Q: The target is a phosphoribosyltransferase domain-containing protein from Balneolaceae: MKLSDHEHAVCTSCLNEKFEEAWSRKSFSSSGVLLPEGITIQHALWNFDKGGHLQELLHQLKYNRLTGVGVDLGRQLGKSLLRNSLFTERIKSEKVTLIPVPLHAKKRRMRGYNQAFHIAKGVSEVTGLHIIKQDAVLRNKNTSTQTGFSIEKRRKNIEGAFDVVSISAIEDAVCVIVDDVFTTGATTFELAANLKKAGSKEIIIATVAQA

The starting binder is a nanobody: EVQLVESGGGLVQPGGSLRLSCAASGRTSSIAAMAWYRQAPGKGRELVAGILKGGITGYADSVKGRFTISRDNAKNTLYLQMNSLRPEDTAVYYCAAALLGEGPLNLRDPNSFNYWGQGTLVTVSS

Here is the predicted structure of the unmutated complex.
């Protein structure tokens, strides 16, 4: 019998063959985007493929409550983080907290589902890293869909969206922001700024994909 | 519930070696991290070494290069190989375990650990 606490909702070996790894031990930013002060690593597991299959998978994950797929993708992300010596060296002997990007309260009530949390759950199961309490970081601004927004308008729409309610898990911690996709960084950089204000020692961004 | 039982302590001369063991039983699948702490007479508990479920380790500066932490997941046993022992290593050594959960995990903060063993005495004396 395979491991009893292991759930496979998707053929991860098939996905690993299909999709190109984005991260590298030799680059602090897998996307090449300039990282704001306080963010030391931007790590994405895969690049988007030319056919759009990864983008479509993540879209379905977001809107169709595929929690088991989210956890499986999170396990793959966690394994890639453990293979990234830039990451592992920075978290040795540190207080470390996983912070899934929160949904706005209204969306959480409507959907009851945050794909970033399930990805973080998979990361946690592989790494042993702690996931922050879901009420410690809130998202107060409604950012339902940013379809049709330019990169600059998306960043402005998210500005001021996060509020750190409880600092105990964040203060003096290496905070690992977890999300499904990294694009311009608007969401994750804004969250990072709030974590920095709350006393985070260092911030790392970890996503399943990058555009 | 997790129970932790240490063994392997004793009297050793400076420069000697000891290997400590910590047998874990109960709900061990939920363990996110394990660590060795020590407490010398009249002092607080301090981290010696810790290991996360994913295999990432951390060491106190005073023991780096001399001590090695490892974990046998099949036996649910944590080890501390202590080489080049010094008189200042004399202490009661405690095994600790932290559960996977919502609380922050800081290997250097004893309050991060949910379960503790009874301790095993290590004396380094000429």
């Amino acid at each position: 019998m395979k491991l009893s606490d292991h759930e496979h909702a998707v053929c991860t070996s098939c996905l690993n063959e299909k999709f190109e790894e984005a991260w590298s031990r030799k680059s602090f930013s897998s996307s090449g985007v300039l990282l704001p002060e306080g963010i030391t690593i931007q790590h994405a597991l895969w690049n988007f493929d030319k056919g759009g299959h990864l983008q479509e998978l993540l879209h379905q994950l977001k809107y169709n409550r595929l929690t088991g797929v989210g956890v499986d993708l999170g396990r793959q992300l966690g394994k890639s983080l453990l293979r990234n010596s830039l990451f592992t060296e920075r978290i040795k002997s540190e207080k470390v907290t996983l912070i899934p990007v929160p949904l706005h309260a209204k969306k959480r009530r409507m959907r009851g589902y945050n794909q970033a949390f399930h990805i973080a759950k998979g990361v946690s199961e592989v790494t042993g890293l702690h996931i922050i309490k879901q009420d410690a970081v809130l998202r107060n601004k409604n950012t339902s869909t940013q379809t049709g927004f330019s990169i600059e308008k998306r960043r402005k729409n998210i500005e001021g969206a996060f509020d750190v309610v409880s600092i105990s898990a964040i203060e003096d911690a290496v905070c690992v922001i977890v999300d499904d996709v990294f694009t311009t960084g608007a969401t994750t950089f804004e969250l990072a700024a709030n974590l920095k204000k709350a006393g985070s020692k260092e911030i790392i961004i970890a996503t399943v994909a990058q555009a | 519930e997790v129970q932790l039982v240490e063994s392997g302590g004793g009297l050793v001369q400076p420069g000697g070696s000891l290997r400590l063991s910590c047998a874990a039983s109960g709900r061990t699948s939920s363990i996110a991290a394990m660590a060795w702490y020590r407490q010398a007479p009249g002092k607080g508990r301090e981290l010696v070494a810790g290991i996360l479920k994913g295999g990432i380790t951390g060491y106190a500066d005073s023991v780096k290069g001399r001590f090695t932490i490892s974990r046998d997941n099949a036996k649910n046993t944590l080890y501390l190989q202590m080489n080049s022992l010094r008189p200042e290593d004399t202490a009661v050594y405690y095994c600790a375990a932290a559960l996977l959960g919502e609380g922050p995990l800081n290997l250097r903060d004893p309050n991060s650990f949910n379960y503790w063993g009874q301790g095993t005495l290590v004396t380094v004396s000429s």

Where is the site?

A: It spans target helix residues L82, T88, I91 to S93 and S124 to T127, strand residues V96 and T97, and loop residues E94, K95, G128 to H130 and A169. All structures and binding effects here are computed, not measured. Numbering runs sequentially along each chain, without an antibody scheme.

Q: What does K53R do in the binder's CDR2?

A: The start has no reliable pose, so K53's contacts are unknown. The edit is predicted to stabilize the complex, and this variant becomes the working design. R53 hydrogen-bonds to the backbone of target E125 and rests against G128, suggesting that its guanidinium group suits this exposed backbone.

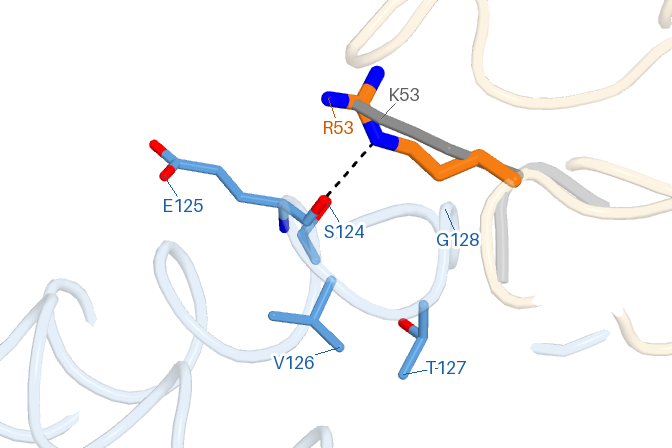
K53R beside target S124 to G128, with the old side chain gray, the new one orange and target residues blue. These views use one predicted model apiece and draw its polar contacts as dashes; the text counts only contacts that most of the models share.

Q: What about L52S/G54F in the same loop?

A: Binder L52 grazes target T127 and L129, while G54 shares a backbone hydrogen bond with T127. The pair is computed to be strongly unfavorable, leaving no dependable pose. Lost hydrophobic contact or crowding at 54 could be responsible.

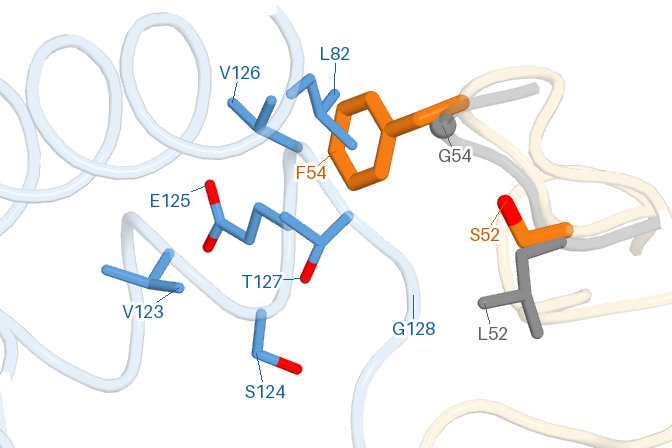
L52S/G54F overlaid on the earlier pose, near target L82 and V123 to G128.

Q: And G54D alone?

A: Replacing the glycine that bonds to target T127 is predicted to be highly deleterious. No clear binding mode emerges. This close backbone approach may leave no room for a side chain.

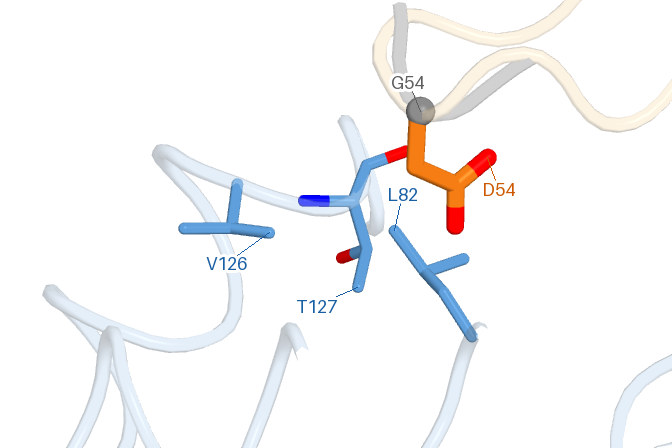
G54D overlaid on the earlier pose, near target L82, V126 and T127.

Q: How does L105V fare in CDR3?

A: L105 lightly touches target E94, K95, V96, G128 and H130. The variant is predicted to bind more tightly and is carried forward. Valine brushes only the first three; binder P104 gains packing against target K95, while binder G103 loses its backbone hydrogen bond to H130. The benefit may come from the loop resettling.

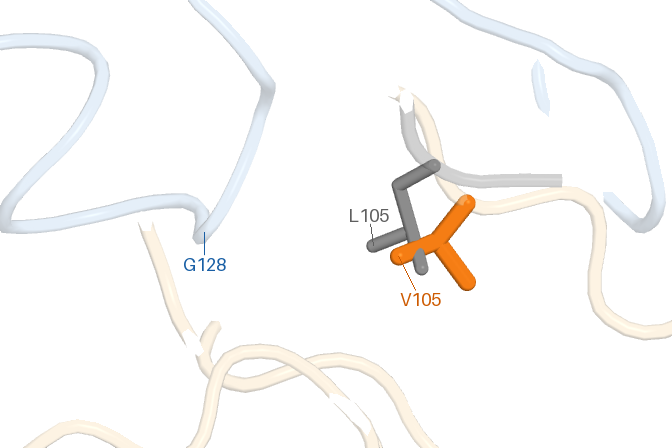
L105V beside target G128.

Q: What happens with G103Y?

A: G103 now only skims target H130. Tyrosine is predicted to destabilize the complex greatly, and the binder cannot be placed reliably. The ring may be incompatible with the shape of CDR3.

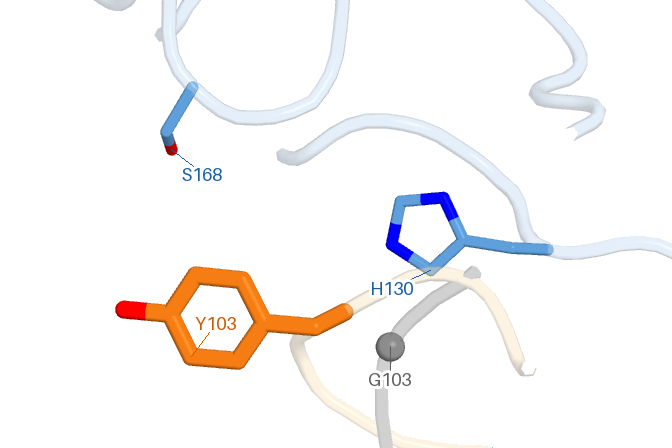
G103Y near target H130 and S168.

Q: And the smaller edit G103S?

A: It replaces the same glycine beside target H130 and is also computed to be very unfavorable. The pose is again uncertain. Since serine is small, the loop may need backbone angles that glycine adopts most easily.

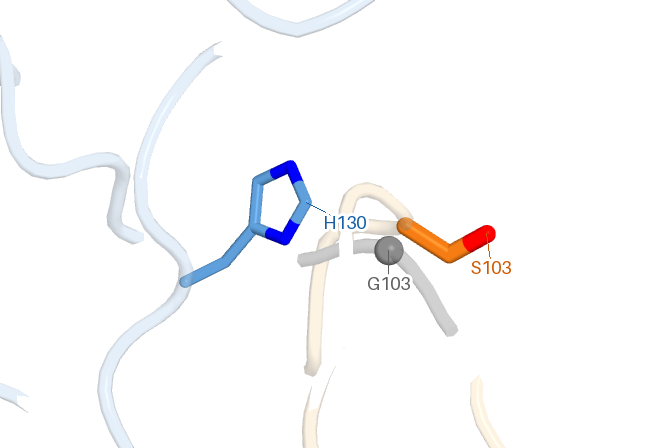
G103S overlaid on the earlier pose, beside target H130.

Q: What does P104L do next door?

A: P104 nestles against target K95, H130 and A169. The variant is predicted to bind far more weakly, with no trustworthy pose. Leucine is also nonpolar, so proline's compact shape and backbone restraint probably matter.

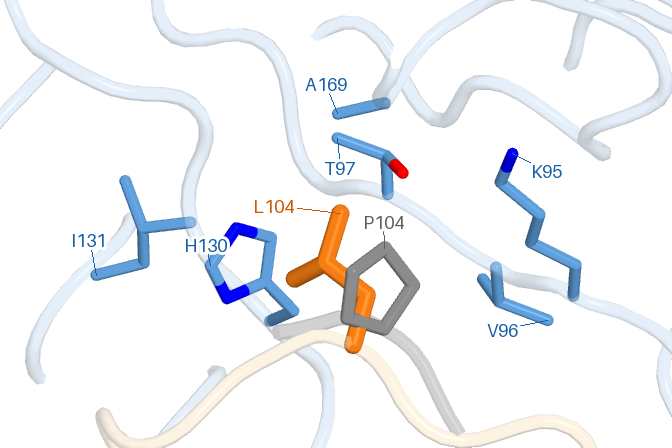
P104L overlaid on the earlier pose, near target K95, H130 and A169.

Q: What about G103N?

A: Exchanging the glycine that skims target H130 for asparagine is predicted to be severely deleterious. No convincing pose results. Asparagine can often stand in for glycine in turns, so lack of space may also matter.

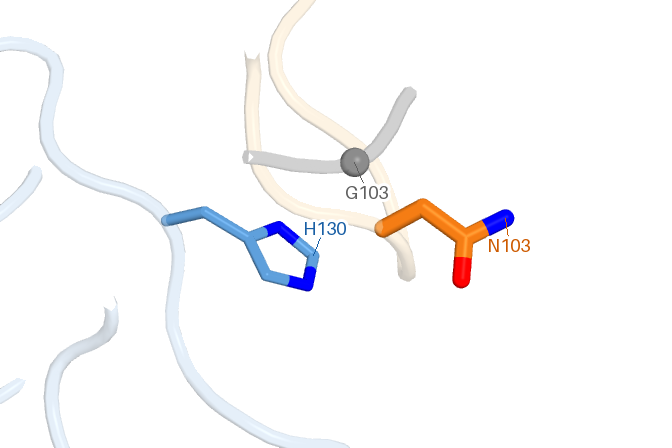
G103N beside target H130.

Q: How does L52H/I56F fare in CDR2?

A: Binder L52 grazes target T127, and I56 lies against L82, T88, I91 and K92. The pair is predicted to destabilize the complex substantially. H52 still grazes T127, while F56 keeps L82 and I91 but trades T88 and K92 for L129. The ring at 56 may fit poorly, or histidine may be too polar; their effects cannot be separated.

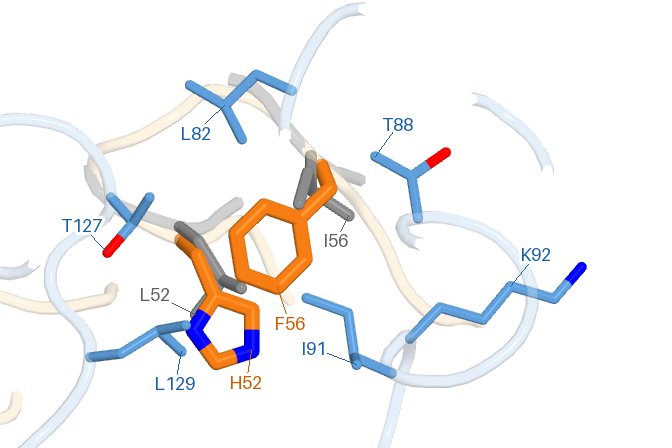
L52H/I56F among target L82, T88, I91, K92, T127 and L129.

Q: And R53E/G103D?

A: R53 bonds to the backbone of target E125 and contacts T127 and G128, while G103 brushes target H130. The combination is computed to be highly unfavorable and has no reliable pose. Glutamate cannot donate arginine's hydrogen bond, though losing the glycine might alone explain the result.

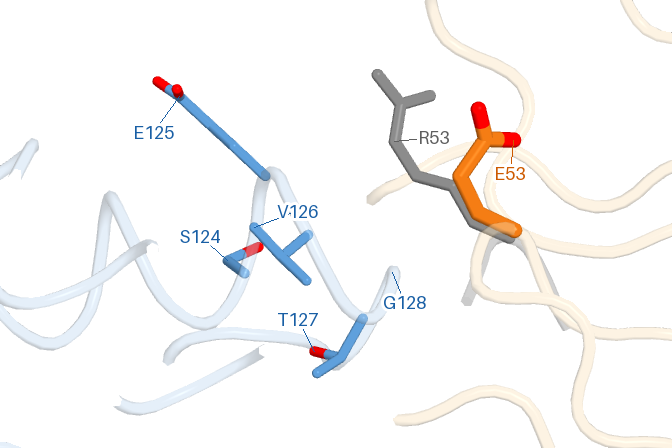
R53E overlaid on the earlier pose, near target S124 to G128.

Q: What does N106K do in CDR3?

A: N106 sits against target K95. The edit is predicted to be beneficial and joins the working design. K106 reaches both target E94 and K95, although binder G54 loses its backbone bond to T127. A positive charge near E94 plausibly helps.

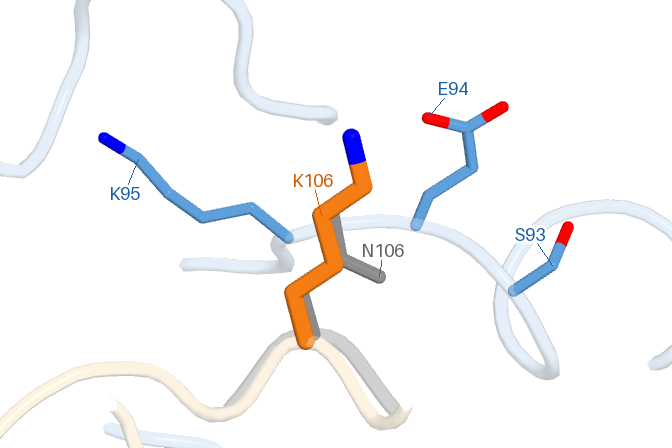
N106K beside target S93, E94 and K95.

Q: What about V105Q?

A: V105 makes glancing contact with target E94, K95 and V96. The variant is predicted to bind much more weakly. Glutamine also brushes G128 and H130, and the pose shifts: binder G54 regains its bond to target T127, but I56 loses target K92 and K106 loses target E94. A polar amide here may unsettle both loops.

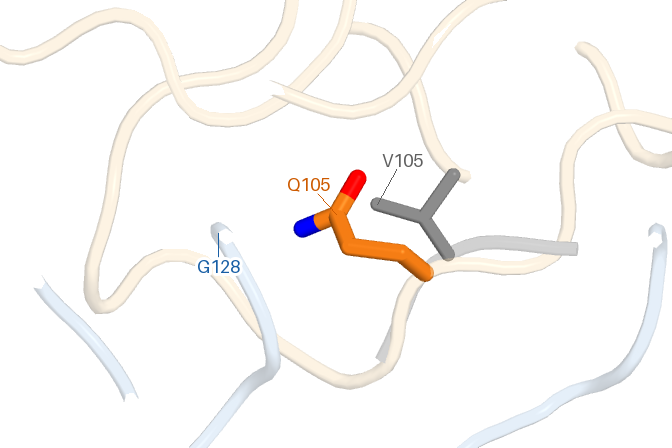
V105Q beside target G128.

Q: And V105F?

A: This replaces the same valine at the edge of target E94 to V96. It is computed to be favorable and is carried forward. Phenylalanine adds only a light touch on target G128, so the contacts do not explain the gain.

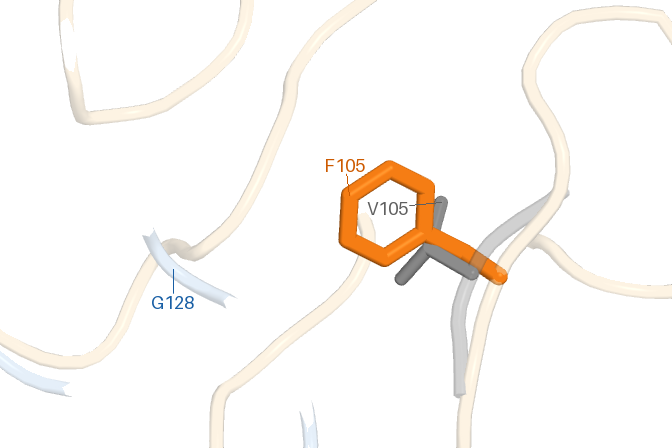
V105F beside target G128.

Q: What happens with L52F/F105V?

A: L52 now leans on target I91, and F105 grazes target E94 to V96 and G128. Together the edits are predicted to stabilize the complex, and both enter the working design. F52 keeps the I91 contact, V105 gives up G128, and binder G103 regains its backbone bond to target H130. The ring at 52 may cover I91 better, but no variant isolates it.

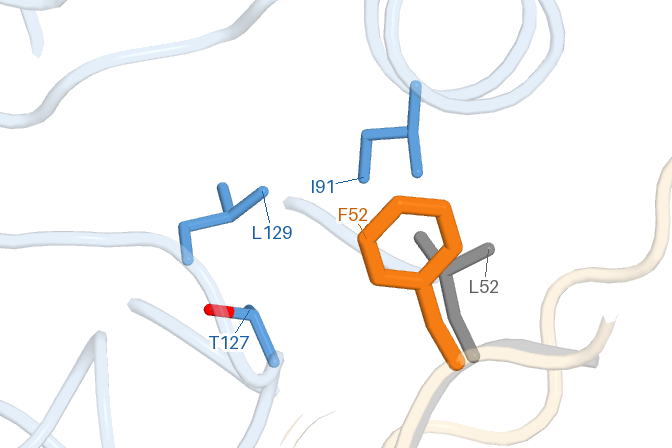
L52F near target I91, T127 and L129.

Q: How does R53S fare?

A: R53 bonds to the backbone of target E125 and lies against G128. Serine is predicted to be deleterious. It only skims target E125 to G128, and binder G54 loses a backbone bond that the working design makes with V126. Serine is probably too short.

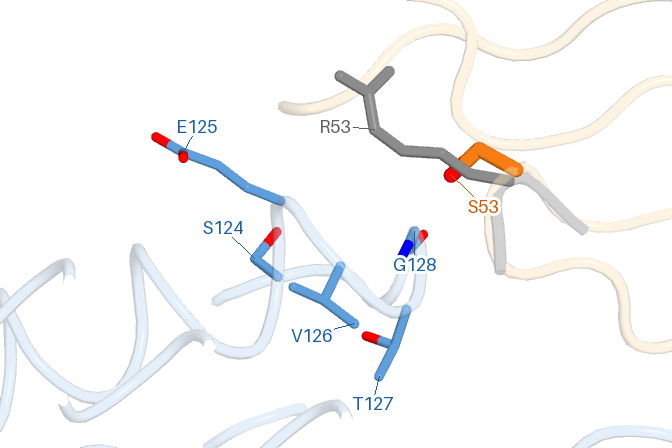
R53S beside target S124 to G128.

Q: What does A32T do in CDR1?

A: A32 rests on target G128. The edit is computed to be unfavorable. Threonine keeps that contact and adds a hydrogen bond to G128's backbone, but binder R53, G54 and G103 all lose theirs. The extra bulk may push the neighboring loops out of position.

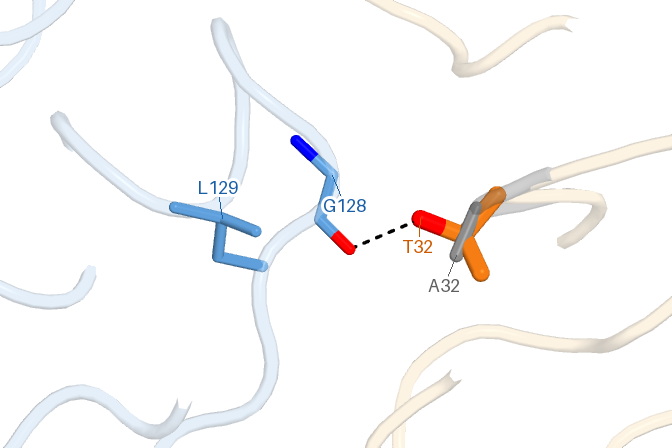
A32T near target G128 and L129.

Q: And L107W in CDR3?

A: L107 hardly reaches target K92. The variant is predicted to bind far more weakly. Tryptophan presses against K92 and hydrogen-bonds to its backbone, while binder K106 loses target E94. Fitting the ring may strain the loop, though the contacts do not explain so large a penalty.

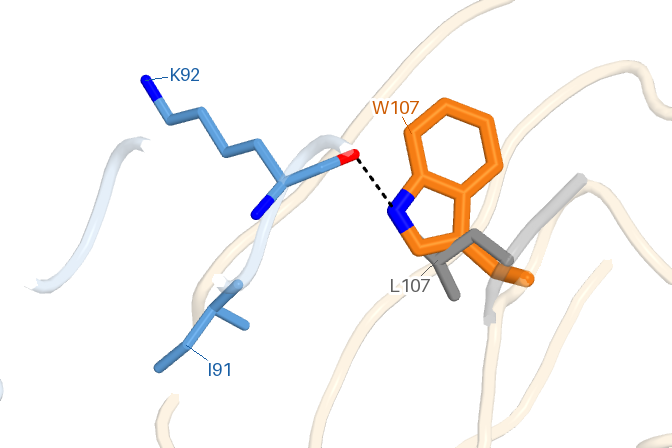
L107W near target I91 and K92.

Q: What about R53N?

A: Replacing the arginine that engages target E125 and G128 is predicted to destabilize the complex sharply. Asparagine keeps the bond to E125's backbone but loses the G128 packing, and binder P104 loses target A169. The hydrogen bond alone seems insufficient without arginine's reach.

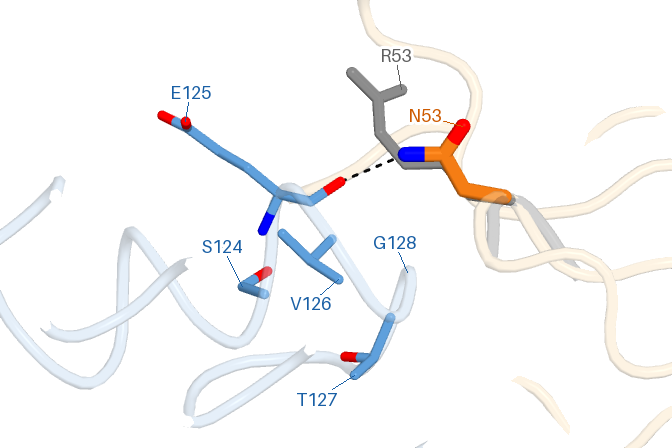
R53N beside target S124 to G128.

Q: Which design is best overall?

A: The one carrying L52F/K53R/L105V/N106K, which has a confidently modelled interface and is predicted to bind far more tightly than the start: EVQLVESGGGLVQPGGSLRLSCAASGRTSSIAAMAWYRQAPGKGRELVAGIFRGGITGYADSVKGRFTISRDNAKNTLYLQMNSLRPEDTAVYYCAAALLGEGPVKLRDPNSFNYWGQGTLVTVSS

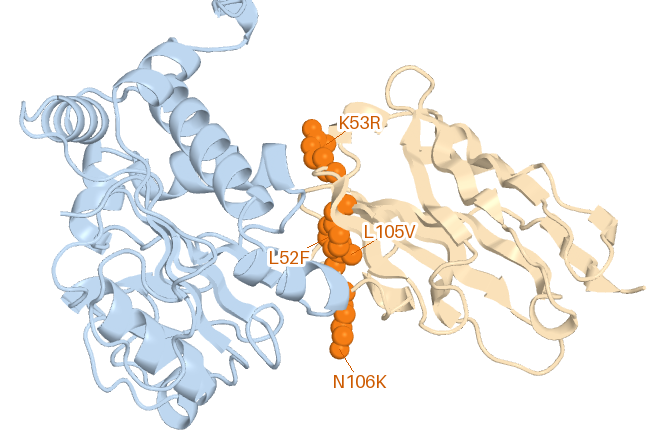
The whole final complex, with the target pale blue, the binder pale orange and the side chains of L52F/K53R/L105V/N106K as orange spheres.

Q: What does this target want from a binder?

A: In CDR2, the predictions favor hydrophobic packing alongside hydrogen bonds to the target backbone. F52 covers target I91, and I56 meets target L82, T88, I91 and K92. A long arginine at 53 and glycine at 54 engage the backbones of target E125 and V126. Binder L100 and the small A32 rest on target G128.

In CDR3, they favor G103 beside target H130, P104 against target K95, H130 and A169, and lysine at 106 near target E94. Position 105 suits a nonpolar valine or phenylalanine.

They argue against replacing either glycine or the proline, shortening 53, putting glutamine at 105, or enlarging 32 or 107. At those two positions, a new hydrogen bond comes with lost contacts elsewhere and weaker predicted binding.